# Side-chain recognition between a minibinder and a host attachment protein

The target was a host attachment protein from Gammaproteobacteria, possibly a single domain of it.

Target sequence: MTILVLVADGAYAKLYTTRSQTGELDLWEECTHSASRLKNAELTADGPGIGQDSSGQGRHSMGHENQAHQHEAQQFAVELAAKLHSSIADDVHKIYLIAPPRFLGRLRDAISPQVQKRVAAEIDHDLVRHSAADIRGHLPQYL

Starting minibinder sequence: SDEERLERRARIFIRVFRERYGDNMEKIEELFLEMYGEDVSEEERERYKRIFRRVFREEIEAQ

A model of the two together, with the target as the first chain:
């Protein structure tokens, strides 16, 4: 029975696992927000106008850029939610979520019911740059 | 409302997974239903499919 700890903000995430309620966290995966446009930029032979003909600047420059940042954070939360959902097949029975309050809210909105049932605690801290040992110290003594 | 929440989920989900799977609606729909459609009645699952497909078409046409 595996315990999973997701530590994330809007740009970066780390997934840790442990099989011990008192043990150390083992890094399982690191994720970066895909806003780098890597997938589209690598395969975009059609031109530089990814996402729109007007580049979004004619229509989006007034307020849609703020909406685009929120959209990117929502996208990352969905990606992480899908990863969490997949982890159930890897014997994950208990999940801890650690994220800043706004991003934690986005995660909460995106996770599946099955993941939600396994969430044991949500911790509203920005710990993505912390070591596994420091992160473990912010979690309950017994996971 | 539930429908507005479902439409928002579908739209965001589609945008995320089109980056990975392109315009393969069948694959993206399968993943969506696996994630959100397993804990609902058959009736609701069919409703999710209809909403998903409508939103997918809207996203394609908005490009």
């Amino acid at each position: 029975m595996t315990i999973l700890v997701l530590v994330a903000d809007g740009a970066y995430a780390k997934l840790y696992t442990t099989r011990s309620q008192t043990g150390e966290l083992d890094l399982w995966e690191e994720c970066t927000h895909s806003a780098s446009r890597l997938k589209n930029a690598e395969l975009t032979a059609d031109g530089p106008g990814i996402g729109q003909d007007s580049s979004g600047q004619g229509r989006h420059s007034m307020g849609h850029e703020n909406q685009a940042h929120q959209h990117e954070a929502q996208q990352f939360a969905v990606e992480l939610a899908a990863k969490l959902h997949s982890s159930i097949a890897d014997d994950v029975h208990k999940i801890y979520l650690i994220a800043p309050p706004r991003f934690l809210g986005r995660l909460r909105d995106a996770i599946s019911p099955q993941v939600q049932k396994r969430v044991a605690a949500e911790i509203d801290h920005d710990l993505v740059r912390h070591s596994a040992a420091d992160i473990r110290g912010h979690l309950p003594q017994y996971l | 409302s539930d429908e507005e929440r479902l439409e928002r989920r579908a739209r965001i989900f589609i945008r995320v997974f089109r980056e990975r799977y392109g315009d393969n609606m069948e694959k993206i729909e399968e993943l969506f239903l696996e994630m959100y459609g397993e804990d609902v009645s058959e009736e609701e699952r069919e409703r999710y499919k209809r909403i998903f497909r409508r939103v997918f078409r809207e996203e394609i046409e908005a490009q």

All structures and outcomes described here came from computed predictions, and none from measurements of binding.

## Round 1: R5E + R53K + A62S

The combination R5E + R53K + A62S was predicted to destabilize the complex relative to the starting design, which remained the parent, the best design so far. Binder R5, in helix 1, had formed a salt bridge with target D109, whereas R53 and A62, in helix 3, had no lasting contact with the target. The variant could not be placed reliably. Repulsion between the new glutamate and D109 was a plausible cause, although the three substitutions were not tested separately.

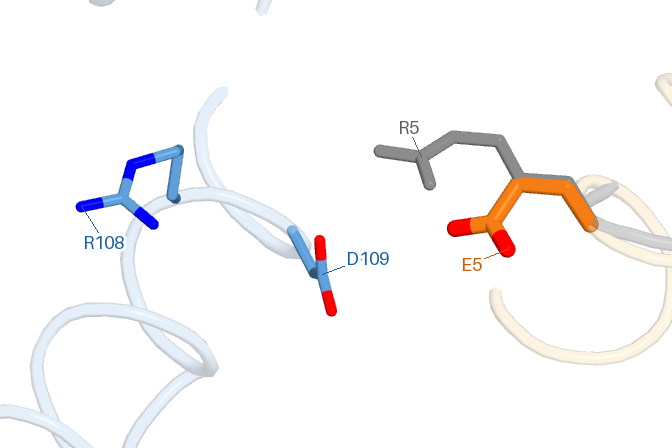
R5E near target R108 and D109, with the variant laid onto the parent's pose, the old side chain in gray, the new one in orange and target residues in blue. Only one of the repeated predictions is pictured each time, with dashes for its possible hydrogen bonds; the text goes by what most predictions agree on, which may be fewer bonds.

## Round 2: Y36D

Y36D, in helix 2, was also predicted to destabilize the complex and was dropped. The tyrosine had rested against target S112 and formed a hydrogen bond to the backbone of target A110. With aspartate, no dependable binding arrangement emerged. The short, charged side chain probably could neither reach that backbone nor replace the packing surface of the ring.

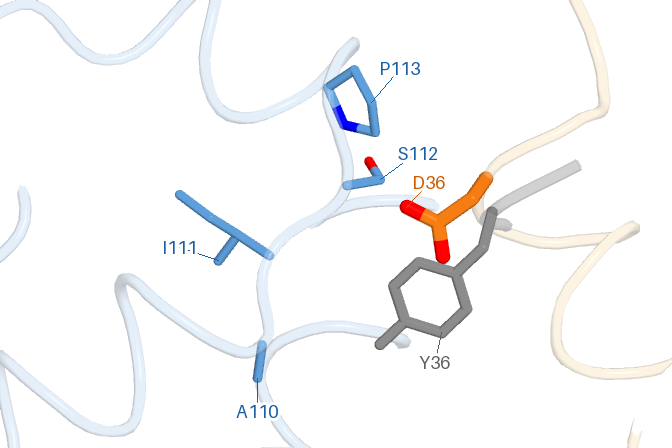
Y36D beside target A110, I111, S112 and P113.

## Round 3: F13Y

Adding a hydroxyl group in helix 1 through F13Y was predicted to destabilize the complex, so the parent kept phenylalanine. F13 had only grazed target V78, yet the variant's position on the target became uncertain. So marginal a contact did not explain the result. The hydroxyl may have been hard to accommodate in nonpolar surroundings, either at the interface or within the binder.

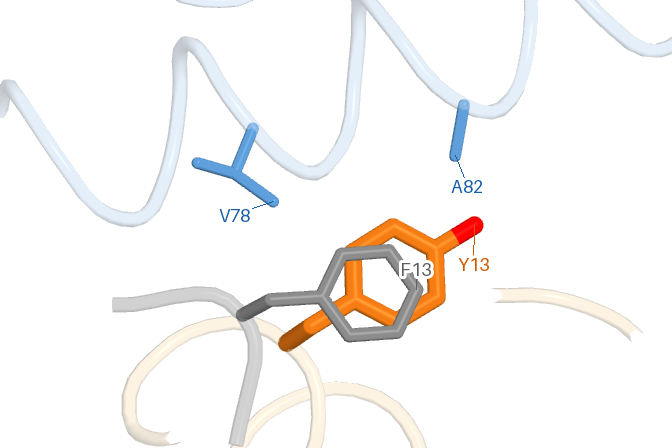
F13Y with target V78 and A82.

## Round 4: M35Y

The helix 2 substitution M35Y was predicted to destabilize the complex severely and was not retained. Methionine had lain against A81, A82 and H85 on a target helix, and the tyrosine variant had no well-defined binding mode. Alanines leave a shallow surface to which a flexible, nonpolar chain can mould itself. A broad, rigid ring may have kept the helices from settling together.

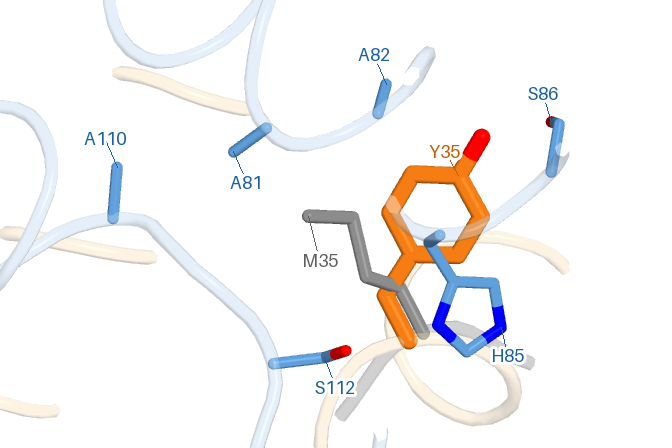
M35Y among target A81, A82, H85, S86, A110 and S112.

## Round 5: M35Q

A large predicted destabilization also followed M35Q, leaving the parent unchanged. The methionine's packing against target A81, A82 and H85 gave way to a model too uncertain to interpret. Glutamine resembles methionine in length and flexibility but ends in a polar amide. This suggested that size alone was insufficient, since alanine methyl groups cannot replace the hydrogen bonds that an amide gives up on leaving water.

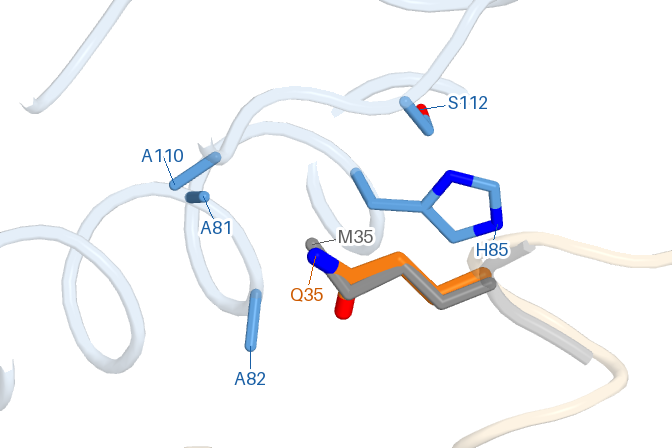
M35Q facing target A81, A82 and H85.

## Round 6: V16Q

V16Q, in helix 1, left the predicted stability about the same and was not adopted. Valine had packed against target Q75, V78 and E79. Glutamine kept the contacts with Q75 and E79, gave up V78 and formed a hydrogen bond to E79. Elsewhere, binder F13 settled against V78, and the salt bridge between binder R5 and target D109 disappeared. Gains and losses apparently balanced, suggesting that this partly polar site could accept an amide and that the R5 bridge was dispensable.

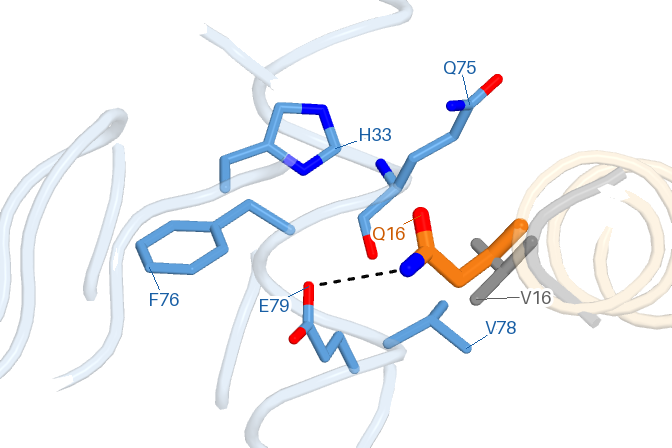
V16Q with target H33, Q75, F76, V78 and E79.

## Round 7: R15D + E34K + Y36W

Together, R15D + E34K + Y36W were predicted to destabilize the complex greatly, and all were discarded. In the parent, R15 in helix 1 had leaned on target H71, E34 in helix 2 had made a backbone hydrogen bond to target H85, and Y36 had engaged target A110 and S112. No trustworthy pose was found for the variant. Either charge reversal could have contributed, as could the exchange of tyrosine for a larger ring lacking its hydroxyl.

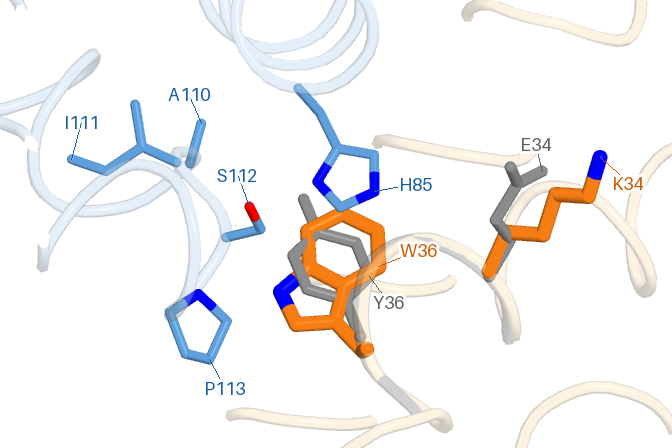
Y36W and E34K near target H85 and A110 through P113, with the variant laid onto the parent's pose.

## Round 8: E19R

E19R, in helix 1, was predicted to stabilize the complex greatly, and the variant became the parent. Glutamate had made no persistent contact with the target, and arginine merely brushed target A35, so direct contacts did not account for the size of the gain. One possibility was electrostatic: the target helix facing binder helix 1 carried the acidic E72 and E79, which could favor a positive neighbor over a negative one.

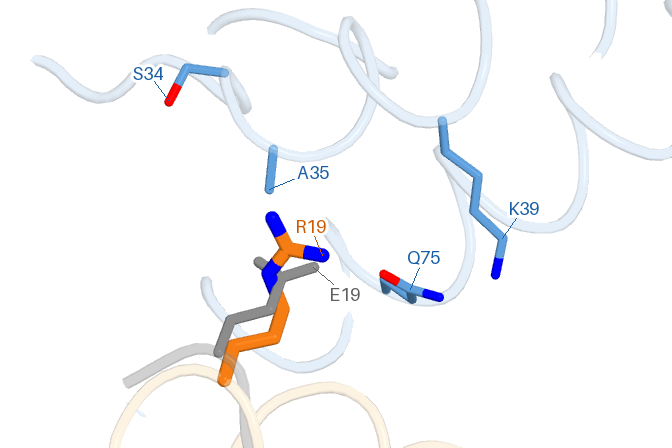
E19R near target S34, A35, K39 and Q75.

## Round 9: E34D

Shortening an acidic side chain with E34D was predicted to stabilize the complex further, and it was carried forward with E19R. In the parent, E34 had only skimmed target H85 and Q114, whereas aspartate formed a hydrogen bond to H85. Binder R19 also gained a salt bridge with target E72. The shorter chain may have presented its carboxylate to the histidine with less freedom to wander, although the new bridge could have supplied part of the benefit.

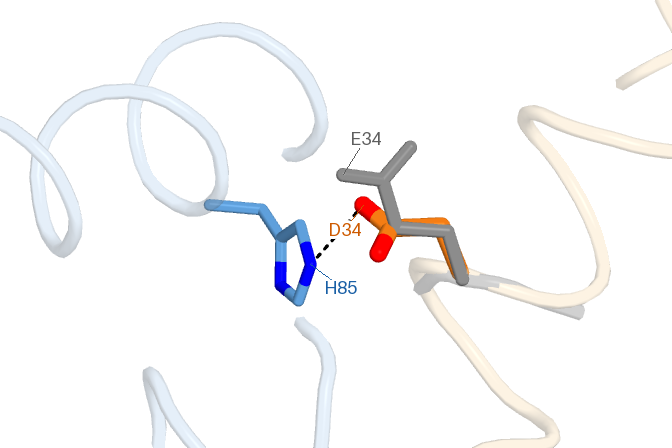
E34D next to target H85.

## Round 10: D34N

Predicted stability was essentially unchanged by D34N, and aspartate stayed in the parent. Asparagine preserved the hydrogen bond to target H85 and added a backbone hydrogen bond to the same residue. Because the two side chains share a shape but differ in charge, the comparison suggested that a short hydrogen-bonding group mattered more here than a negative charge.

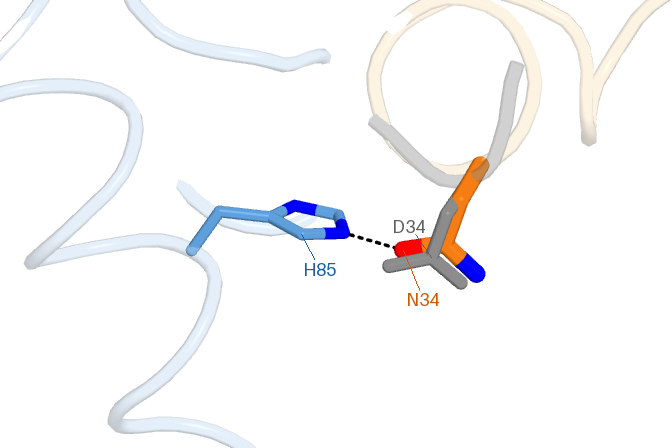
D34N next to target H85.

## Round 11: M35Y

Tried again in the current parent, M35Y was predicted to destabilize the complex sharply and was rejected. Methionine had been nestled against target A81, A82, H85 and S112, while the tyrosine variant again lacked a credible placement. The improvements at binder positions 19 and 34 evidently could not compensate for what was probably a poor fit of the ring.

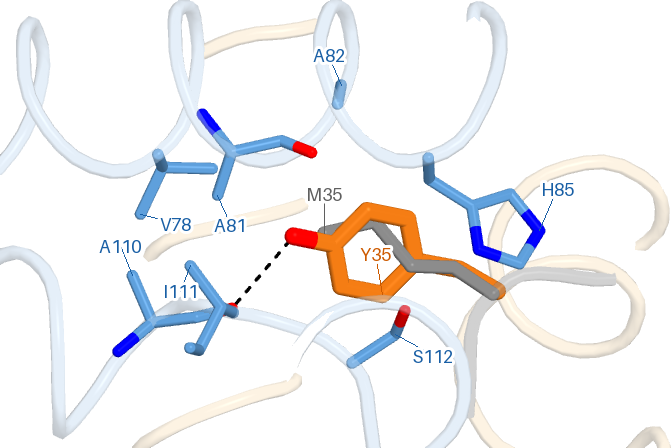
M35Y with target V78, A81, A82, H85 and A110 through S112.

## Round 12: Y36L

With Y36L, the complex was predicted to be much less stable, so tyrosine was kept. Leucine lost the hydrogen bond to the target A110 backbone and the packing against S112, making only glancing contact with target P113. Binder D34 gained a backbone hydrogen bond to target Q114, but binder R9 lost its hydrogen bond to the target D109 backbone, and binder R19 lost its bridge to target E72. Hydrophobicity alone thus seemed inadequate. As with Y36D, the likely deficit was the reach of a ring tipped with a hydroxyl, which may also have steadied more distant contacts.

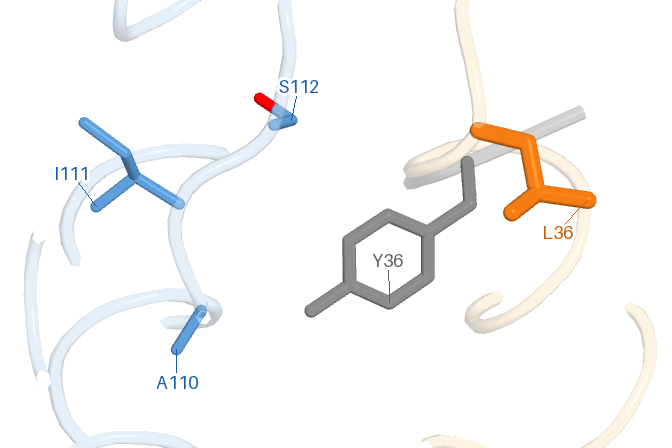
Y36L beside target A110, I111 and S112.

## Round 13: R8G + R19H + M35V

The set R8G + R19H + M35V was predicted to destabilize the complex strongly and went no further. Binder R8 had lightly touched target Q74, R19 had formed a salt bridge with target E72 and a hydrogen bond to Q75, and M35 had covered target A81, A82, H85 and S112. The variant's orientation was unresolved. Each change offered a possible cause, since glycine weakens helices, histidine lacks arginine's reach and dependable charge, and valine is shorter than methionine and branched near the backbone.

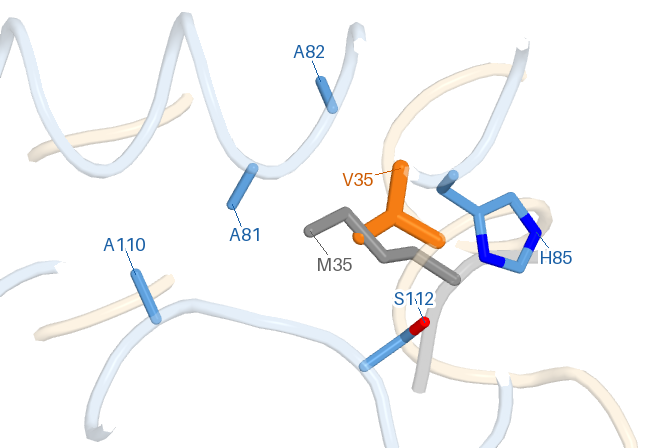
M35V among target A81, A82, H85, A110 and S112.

## Round 14: D39E + I60V + E61A

The set D39E + I60V + E61A was predicted to stabilize the complex, and all three substitutions entered the parent. From its binder loop, D39 had scarcely reached target Q114 and K117. Glutamate, longer by a methylene group, packed against Q114 and formed a salt bridge with K117. Binder positions 60 and 61, in helix 3, had no sustained target contact before or after. The added reach at position 39 was the most visible explanation, but no variant separated it from the other changes.

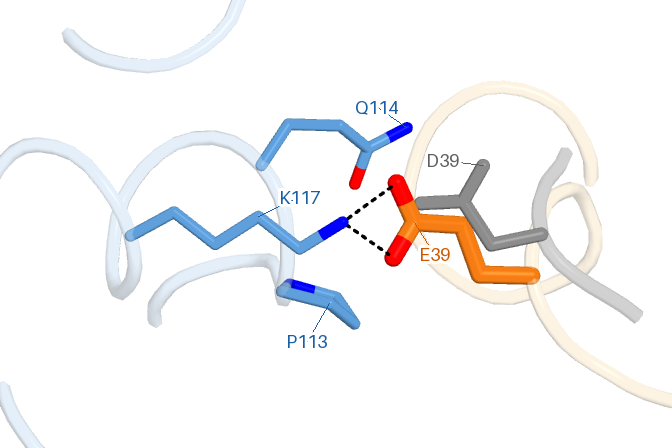
D39E with target P113, Q114 and K117.

## Round 15: Y21F

Y21F, in helix 1, made no appreciable difference to predicted stability, and the parent stood. Neither tyrosine nor phenylalanine engaged the target consistently. This hydroxyl therefore appeared to contribute little to recognition, and the retained ring presumably preserved any packing within the binder.

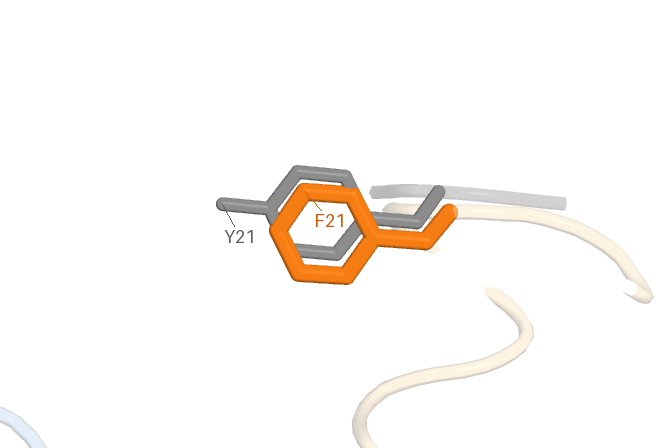
Y21F, with no target residue close enough to be drawn.

## Round 16: I12V + V16Y + E39R

A large destabilization was predicted for I12V + V16Y + E39R, and none of the three was kept. In helix 1, V12 still met target Q74, Q75 and V78, and Y16 still met target Q75, V78 and E79, but binder F17 lost its packing against target A82. In the loop, R39 stayed against target Q114 while replacing the salt bridge to K117 with a close approach of positive charges. Binder E38 gained a hydrogen bond to Q114. Charge repulsion was a likely contributor, though the bulkier residue at 16 and the smaller one at 12 could also have disturbed the fit.

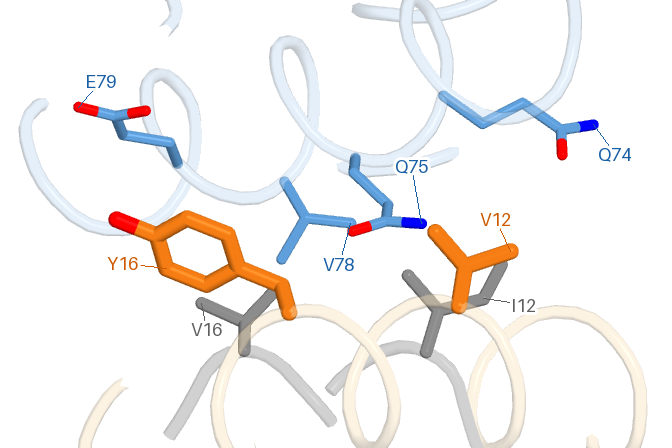
V16Y and I12V facing target Q74, Q75, V78 and E79.

## Round 17: R20K

The helix 1 exchange R20K was predicted to be about neutral for the complex and was not carried forward. Neither side chain held a steady contact with the target, and the positive charge was conserved. Binder Y36 lost its packing against target A110, apparently at little cost.

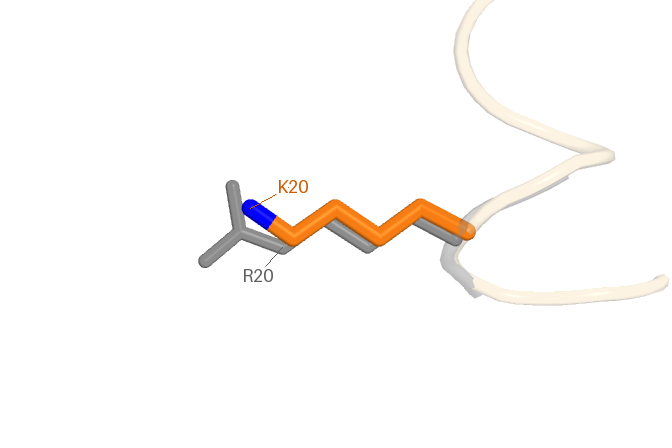
R20K, with no target residue near enough to appear.

## Round 18: V16A

Trimming a side chain with V16A was predicted neither to stabilize nor to destabilize the complex appreciably, so valine remained. Alanine kept contact with target Q75 and V78 but no longer reached E79, and binder I12 lost contact with Q75. Meanwhile, binder F13 and F17 closed onto V78, and binder M35 reached target S112. As with V16Q, neighboring residues seemed to make up for the lost packing.

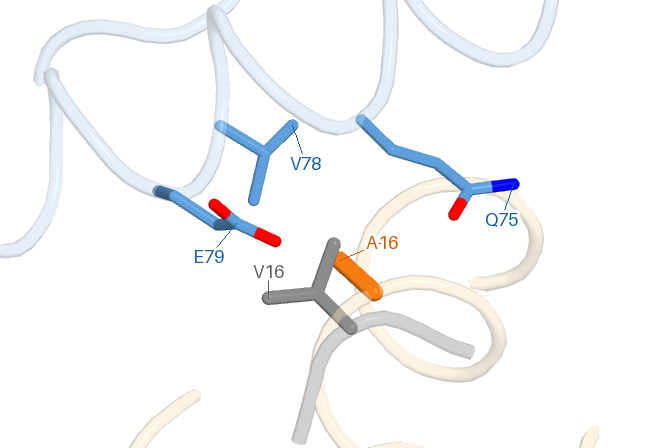
V16A with target Q75, V78 and E79.

## Round 19: I12Y + V16Q + M35Q

Combining I12Y + V16Q + M35Q was predicted to destabilize the complex severely, and the parent was retained. The original side chains had all packed along one target helix, I12 against Q74, Q75 and V78, V16 against Q75, V78 and E79, and M35 against A81, A82 and H85. The variant yielded no convincing bound structure. In the starting design, V16Q alone had been neutral and M35Q alone very damaging, which made the polar residue at 35 the leading suspect. The effect of I12Y remained unknown.

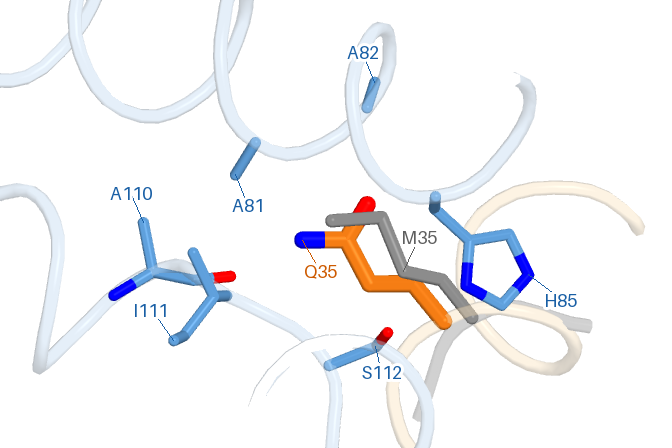
M35Q near target A81, A82, H85 and A110 through S112, with the variant laid onto the parent's pose.

## The resulting design and the target's preferences

The best design overall was the parent established in round 14. It carried E19R + E34D + D39E + I60V + E61A and was predicted, with a confidently modelled interface, to form a far more stable complex than the starting design.

Final minibinder sequence: SDEERLERRARIFIRVFRRRYGDNMEKIEELFLDMYGEEVSEEERERYKRIFRRVFREEVAAQ

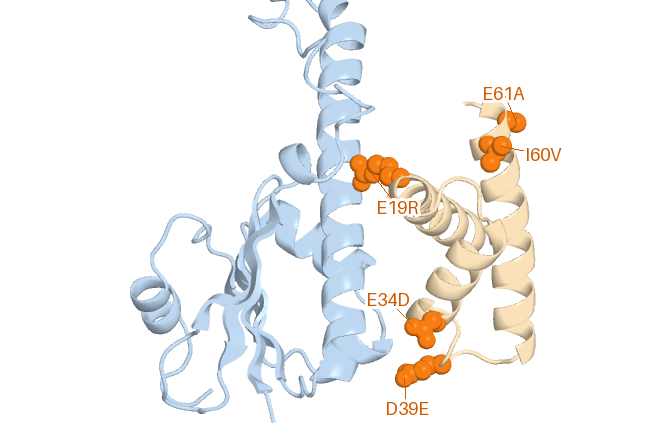
The whole final complex, with the target in pale blue, the binder in pale orange and the side chains that differ from the start as orange spheres.

The predictions favored a binder that laid nonpolar side chains along the target helix from Q74 to H85. Binder I12 and V16 covered the region around target V78, binder F17 met target A82, and binder M35 fitted against target A81, A82 and H85. Position 35 appeared to need a flexible, nonpolar chain, whereas position 16 tolerated glutamine or alanine. At binder position 36, tyrosine was favored, probably because it could both pack against target A110 and S112 and form a hydrogen bond to the A110 backbone.

Around this core, the predictions favored polar side chains of suitable length and charge. These were arginine at binder position 19, which in the final model lay against target R37 and formed a hydrogen bond to Q75, a short aspartate or asparagine at 34 for target H85, and, less certainly, glutamate at 39 for target K117. Binder R9 also formed a hydrogen bond to the target D109 backbone, though it was never varied.

The predictions disfavored tyrosine or glutamine at binder position 35, aspartate or leucine at 36, and tyrosine at 13. On the weaker evidence of combined substitutions, they also argued against placing like charges opposite target D109 and K117.